# Mutating a minibinder against a DUF2505 protein

The target, a DUF2505 domain-containing protein from Nocardioidaceae: MTTTLQHELVYDARMGEVSAMLADPGFRERVADAQGALRRRVTIGGAPREVRIDRVQSTVGVPSFAKRIVSGDLTVHQNEVWSSDTVAVVDITVPGGLATLRGNISLSESDGRTIESVRLNIKVPVPLVGAKLEEYVEQLMLKAFDLEQAVGAAYLSR

The starting minibinder, 81 residues long: SRRRRLIEAVLARVEANPADAPALLEQGARDARRELGLRTPASRGLARVLDAYGAFFRRRGRPPTPTRLRILRIVLEEYAD

Computed backbone of the complex, before any changes:
Amino acid sequence: MTTTLQHELVYDARMGEVSAMLADPGFRERVADAQGALRRRVTIGGAPREVRIDRVQSTVGVPSFAKRIVSGDLTVHQNEVWSSDTVAVVDITVPGGLATLRGNISLSESDGRTIESVRLNIKVPVPLVGAKLEEYVEQLMLKAFDLEQAVGAAYLSR
Amino acid sequence: SRRRRLIEAVLARVEANPADAPALLEQGARDARRELGLRTPASRGLARVLDAYGAFFRRRGRPPTPTRLRILRIVLEEYAD
């Protein structure tokens, strides 16, 4: 049982600038904060480059239906392994196995802009309602990417 | 209602003994069939949901997490009244 999210973030910047932004822990901290993180820890390093983002997520704004499922603050673990400056495998998990999101990020250039393409398979492995919960997670992720794009646009305009 | 009482009894047992959830839900499905019959879509649906979650937790081989128990309650409550 899986829902596939496919989304593009577009930046008016060169691919190298976007790649460097994604490797900057400060940028990742700003994105997490904009997305409602109460606490966050970003570590980036290694070869291949690994981006780890561990956060405690605010549930403010979560619909009442979803709040019945989540008890208190929500811990999220995000891991990206960059096989190059432009391609990564992504793994996002919520403790207790409620949801996993797995896929990839790739960067490309088109018409003087950088396109960050994200493909994530969303899995909420519970009978009967898993697909509906996956759709809800998809909507949350789309909003999160919109916020990331806004933070990235501001970052790149510096 | 009779469905509501059965649902709450099953949930109370599972929440008290999560490690036994597969067996308790399978027994709940048998109890639903015996006590409520299969005349109505709601009674048939309840029995099927109890079986589905019993099988799901059996395949996982570990106790349901609190989050999964909350989901189970939400789903079963659709069959109350």

The site combined a helical stretch of the target around Arg68 and Ile69, a loop at Gly96 and Gly97 leading into strand residue Leu98, and a hydrophobic loop from Pro125 to Val129. Binder helix 3 lay against that last loop through Val49, Tyr53 and Phe56, while helix 4 spanned the site with Thr67, Arg68, Arg70, Ile71, Ile74 and Val75. Both chains had an arginine at position 68.

All complexes here were modeled, and the binding outcomes were predicted from them rather than measured. Each design was built on, and compared with, the best one so far, the incumbent.

## Design 1: Thr67Glu/Arg70Gln

Thr67Glu/Arg70Gln, in helix 4, left predicted binding about the same, and the start remained the incumbent. Glu67 kept threonine's contact with target Leu98 and added Ile69. At position 70, the hydrogen bond moved from the backbone of target Ile69 to that of Arg68, and contact with Ser71 was lost, plausibly an even trade.

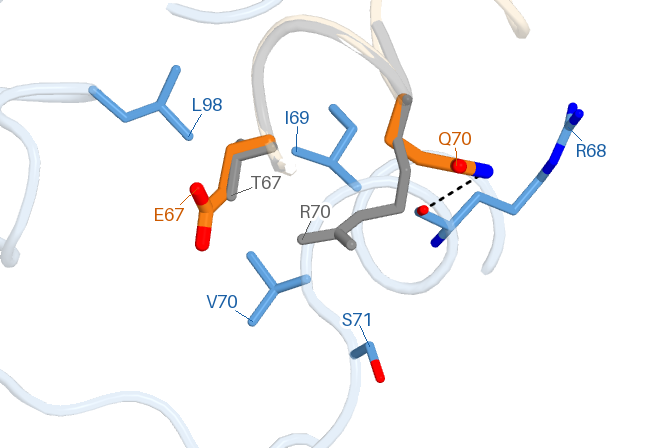
Thr67Glu/Arg70Gln beside target Arg68, Ile69, Ser71 and Leu98, with old side chains gray, new ones orange and target residues blue. In every panel, a dashed line is a polar contact in that particular model; the discussion ignores those that don't recur across predictions.

## Design 2: Phe56Tyr/Ile74Met

Phe56Tyr/Ile74Met was predicted to improve binding and became the incumbent. The ring at 56 still lay on target Val126 and Pro127 but left Pro125, and Met74 covered target Arg68 and Ile69 as isoleucine had. Binder Ile71 replaced Thr67 against Leu98, while binder Arg68 lost its hydrogen bond to Gly97. These shifts did not obviously explain the gain, and neither mutation could be credited alone.

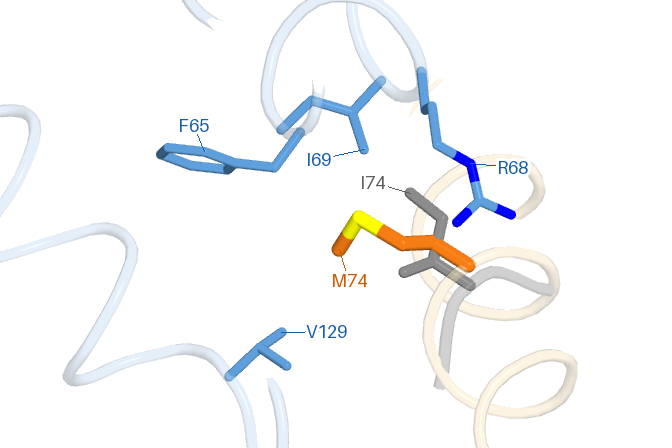
Ile74Met among target Phe65, Arg68, Ile69 and Val129.

## Design 3: Tyr53Phe/Val75Met

Tyr53Phe/Val75Met came out behind in the prediction. Tyr53 had hydrogen-bonded to the backbone of target Pro127, and Val75 had rested on Val129. The variant could not be placed reliably. Phenylalanine lacks the hydroxyl for that bond, a possible cause, though the longer methionine may also have contributed.

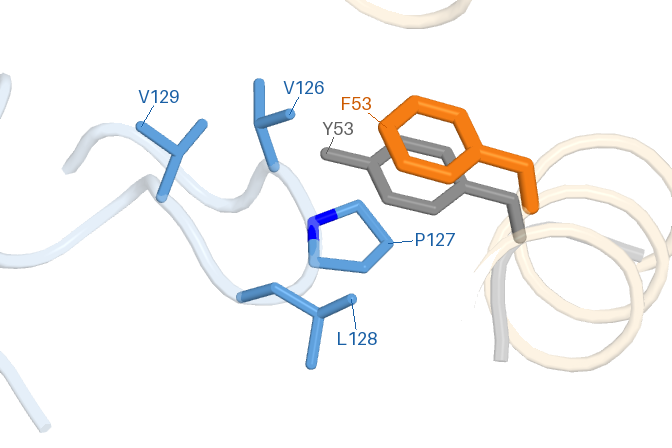
Tyr53Phe beside the target loop from Val126 to Val129.

## Design 4: Ile71Trp

Ile71Trp was predicted to impair binding severely. Ile71 had sat in helix 4 between target Ile69, Leu98 and Val126, where the three parts of the site met. No dependable complex emerged, but the likely problem was an indole too large for that space.

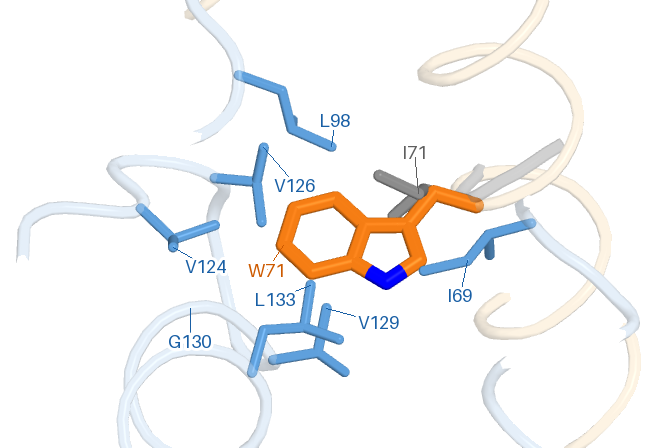
Ile71Trp laid onto the incumbent's pose, among target Ile69, Leu98, Val126 and Leu133.

## Design 5: Val49Ala

With Val49Ala, the design came out far ahead in the prediction and took over as incumbent. Valine had pressed against target Leu128 from helix 3, whereas alanine only grazed it. Reduced contact alone did not explain the gain. The smaller residue may have let the loop settle more comfortably, or alanine's greater helix propensity may have steadied the binder.

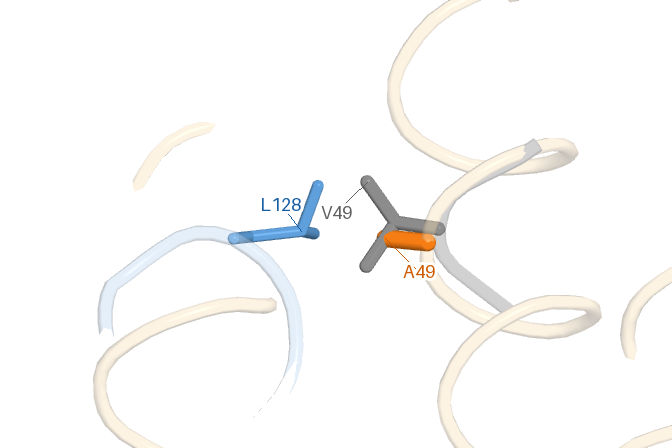
Val49Ala opposite target Leu128.

## Design 6: Tyr56Met/Arg73Gln

The prediction put Tyr56Met/Arg73Gln behind the incumbent. Met56 retained tyrosine's contacts with target Val126 and Pro127, and position 73 hardly reached target Arg68 before or after. Binder Arg68 switched its backbone partner from Gly96 to Gly97. A flexible chain may have covered the proline less well than a flat ring, though the mutations were not separated.

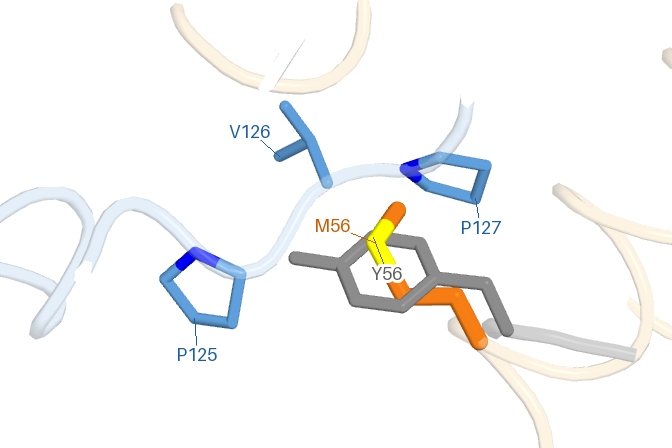
Tyr56Met beside target Pro125, Val126 and Pro127.

## Design 7: Ile71Trp/Met74Leu

Ile71Trp/Met74Leu fell far behind in the prediction. The model gave no trustworthy arrangement to replace the packing of Ile71 and Met74 around target Ile69. Since Ile71Trp alone had done similar damage, tryptophan was the probable cause.

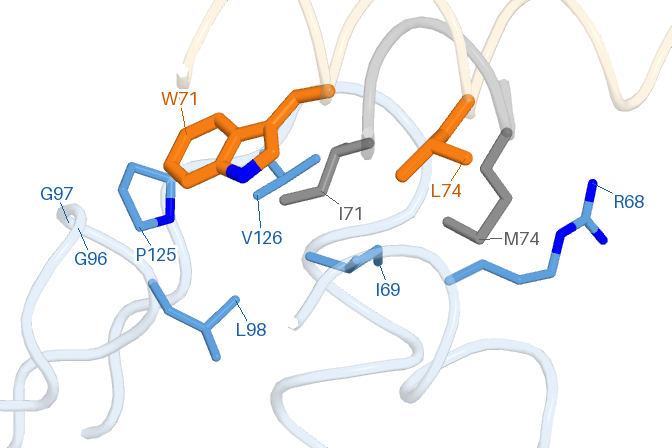
Ile71Trp/Met74Leu with target Arg68, Ile69, Leu98 and Val126.

## Design 8: Tyr56Leu

On its own, Tyr56Leu was predicted to impair binding greatly. Leucine held on to target Pro127 but lost Val126, and new contacts from binder Met74 to Val129 and from Val75 to Leu128 did not compensate. This part of the loop seemed to prefer a broad aromatic face to a shorter, branched side chain.

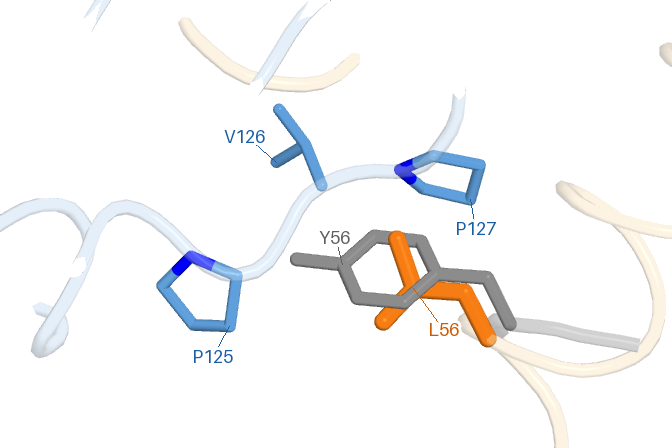
Tyr56Leu near target Pro125, Val126 and Pro127.

## Design 9: Arg68Pro/Glu77Phe

Arg68Pro/Glu77Phe, both in helix 4, came out behind in the prediction. Binder Arg68 had bonded to the backbone of target Gly96 and leaned on Leu98; proline merely brushed Leu98. Phe77 gave up glutamate's salt bridge with target Arg68 and found no lasting partner. Binder Arg60 picked up Gly96, but Arg70 lost its bond to Ile69, so the net polar losses may account for the result.

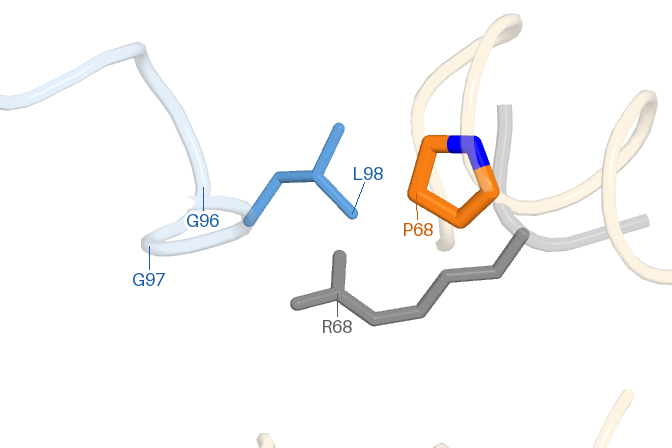
Binder Arg68Pro beside target Gly96, Gly97 and Leu98.

## Design 10: Met74Gln

Met74Gln impaired predicted binding. Glutamine gained a hydrogen bond to the backbone of target Phe65 and stayed on Ile69, but target Arg68 lost both methionine's packing and its salt bridge with binder Glu77. The new bond apparently did not repay those losses and the cost of taking an amide out of water.

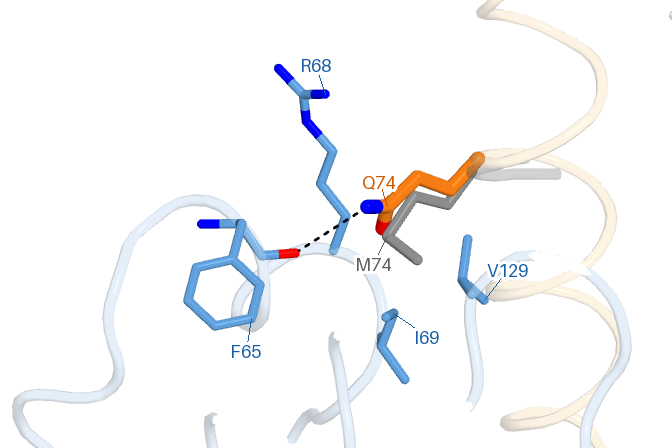
Met74Gln among target Phe65, Arg68, Ile69 and Val129.

## Design 11: Ala49Ile/Ile71Met

The prediction placed Ala49Ile/Ile71Met far behind, and its docking was too uncertain to read. Isoleucine restored branched bulk opposite target Leu128, where alanine had beaten valine, while methionine changed the shape presented to Ile69, Leu98 and Val126. Either could have been responsible.

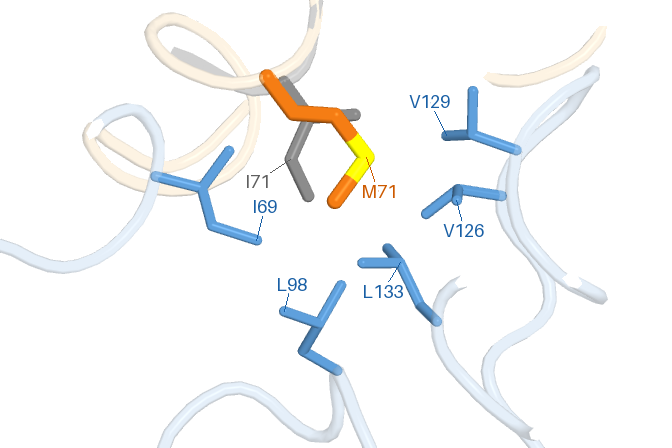
Ile71Met laid onto the incumbent's pose, with target Ile69, Leu98, Val126, Val129 and Leu133.

## Design 12: Arg68Thr/Glu77Tyr

Arg68Thr/Glu77Tyr was predicted to impair binding. The short threonine lost the bond to target Gly96 and scarcely met Leu98, while Tyr77 offered nothing steady in place of the salt bridge to target Arg68. Binder Arg60 again reached Gly96. A setback without proline suggested that helix distortion was not the whole explanation for design 9.

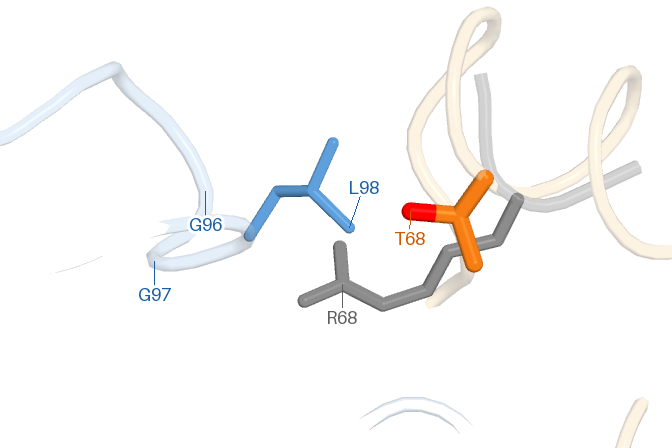
Binder Arg68Thr near target Gly96, Gly97 and Leu98.

## Design 13: Met74Leu

Met74Leu came out roughly level in the prediction, so methionine stayed. Leucine covered the same target residues, Arg68 and Ile69, and binder Val75 added a contact with Leu128. Either nonpolar chain appeared adequate, which further implicated tryptophan in design 7.

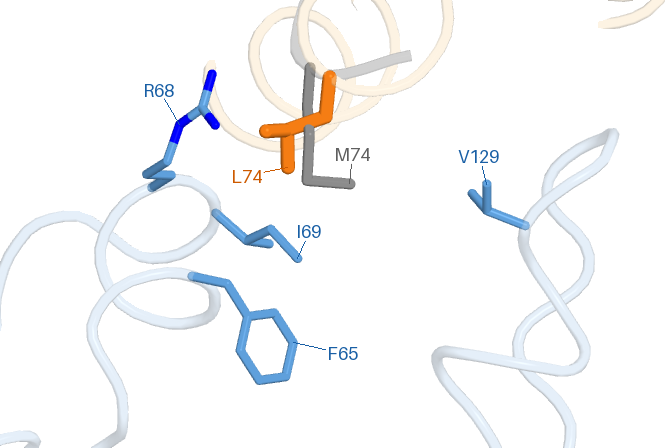
Met74Leu with target Phe65, Arg68, Ile69 and Val129.

## Design 14: Arg73Leu

Arg73Leu made little difference to predicted binding and was not kept. Arginine had only skimmed target Arg68, and leucine made no persistent contact, consistent with a position at the rim of the interface.

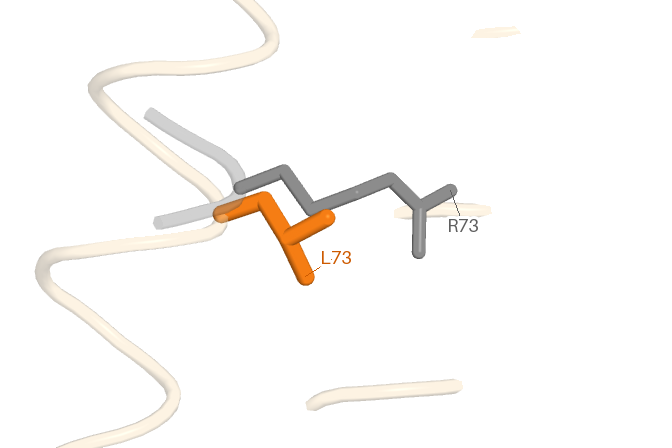
Arg73Leu, with no target residue close enough to draw.

## Design 15: Ala52Leu/Thr67Ile

Ala52Leu/Thr67Ile came out ahead in the prediction, and both mutations were carried forward. In helix 3, Ala52 had hardly reached target Pro127, whereas leucine lay against Pro127 and Leu128. In helix 4, isoleucine turned a glancing contact with Leu98 into packing, although binder Arg70 drew away from target Arg68. Fuller coverage of nonpolar surface probably helped, through either mutation or both.

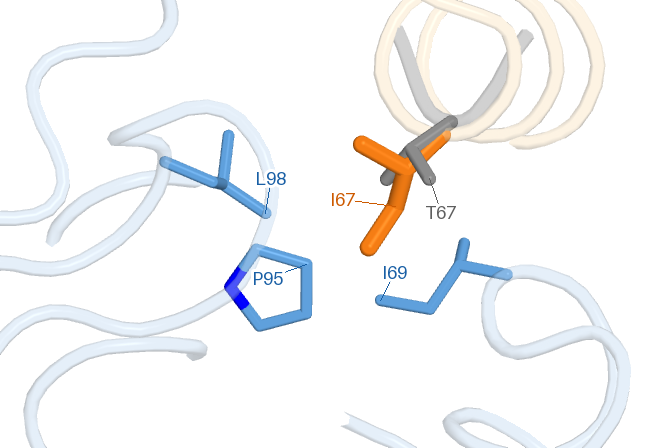
Thr67Ile beside target Ile69, Pro95 and Leu98.

## Design 16: Ala42Arg

Ala42Arg left predicted binding essentially unchanged, and the incumbent stood. Neither side chain at this helix 3 position engaged the target consistently, so the added charge presumably had little to act on.

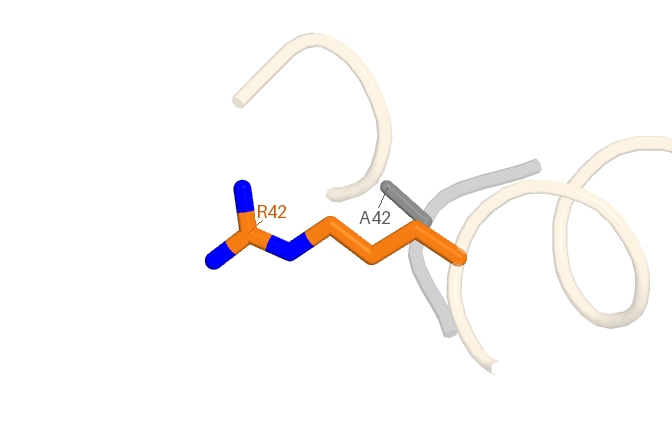
Ala42Arg, with no target residue near enough to show.

## Design 17: Arg68Met/Val75Met

Together, Arg68Met/Val75Met were predicted to impair binding. Met68 preserved the packing against target Leu98 but could not donate arginine's hydrogen bond to Gly96. Met75 kept Val129 and added Leu128. The missing bond was a plausible cause, but Val75Met had also appeared in design 3 and could not be cleared.

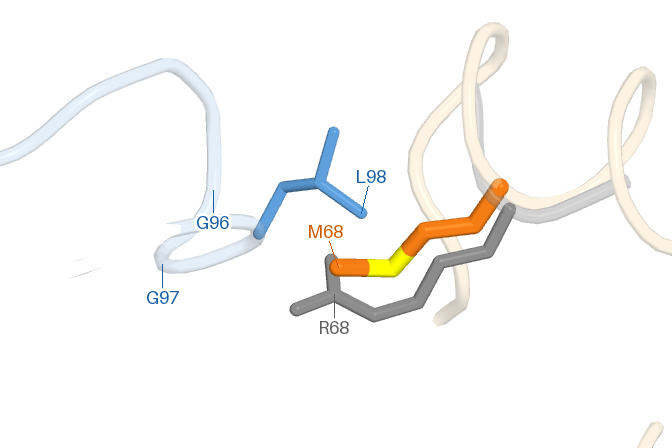
Binder Arg68Met with target Gly96, Gly97 and Leu98.

## Design 18: Tyr56Leu/Met74Tyr

Tyr56Leu/Met74Tyr came out behind in the prediction. Tyr74 kept methionine's partners, added target Phe65 and Val129, and hydrogen-bonded to Lys132, while Leu56 this time retained both Val126 and Pro127. Given design 8, losing the ring at 56 probably outweighed anything the extra contacts offered.

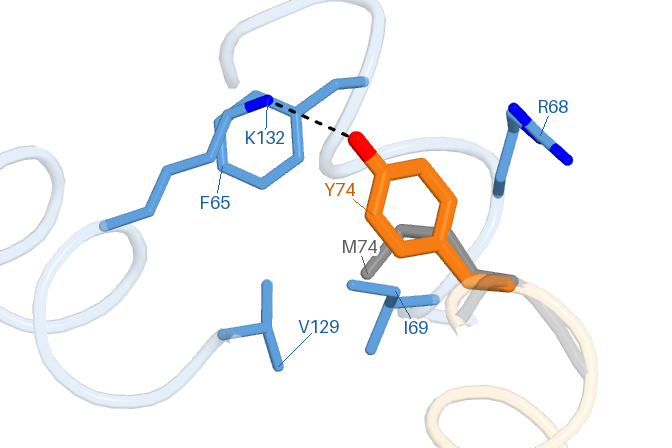
Met74Tyr among target Phe65, Arg68, Ile69, Val129 and Lys132.

## The best design

Design 15 was the best overall, far ahead of the start in the prediction. It carried Val49Ala/Ala52Leu/Phe56Tyr/Thr67Ile/Ile74Met, and its interface was modeled with confidence.

Its sequence: SRRRRLIEAVLARVEANPADAPALLEQGARDARRELGLRTPASRGLARALDLYGAYFRRRGRPPTPIRLRILRMVLEEYAD

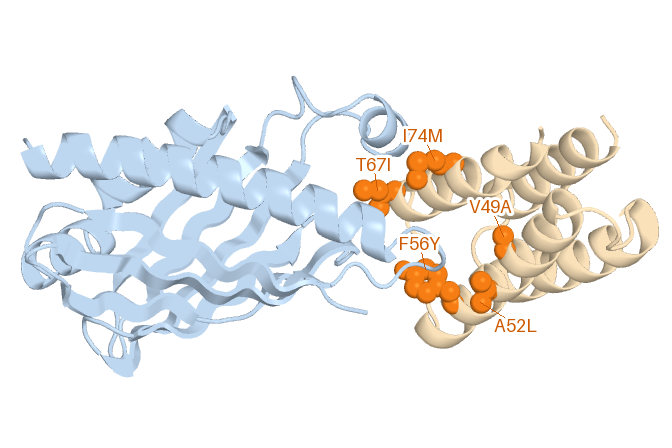
The final complex, with the target pale blue, the binder pale orange and side chains that differ from the start as orange spheres.

## What this target wants from a binder

Along the target's hydrophobic loop, the predictions favored a small alanine at binder position 49 and an aromatic ring at 56, both supported by single mutations. Leu52 and Val75 completed the packing, and Tyr53 bonded to the backbone of target Pro127, though none of these was tested alone.

On helix 4, they favored moderately sized nonpolar side chains: Ile71 between target Ile69 and Leu98, methionine or leucine at 74, and, less certainly, Ile67. Around these, binder Arg68 and Arg70 bonded to the target backbone, and Glu77 and Glu78 formed salt bridges with target Arg68. Every design replacing binder Arg68 or Glu77 fell behind, always with a second mutation present, whereas positions 42 and 73 tolerated the single changes tried.

The predictions argued against branched bulk at 49, an aliphatic chain at 56, tryptophan at 71 and glutamine at 74. Extra contacts alone were a poor guide to predicted binding.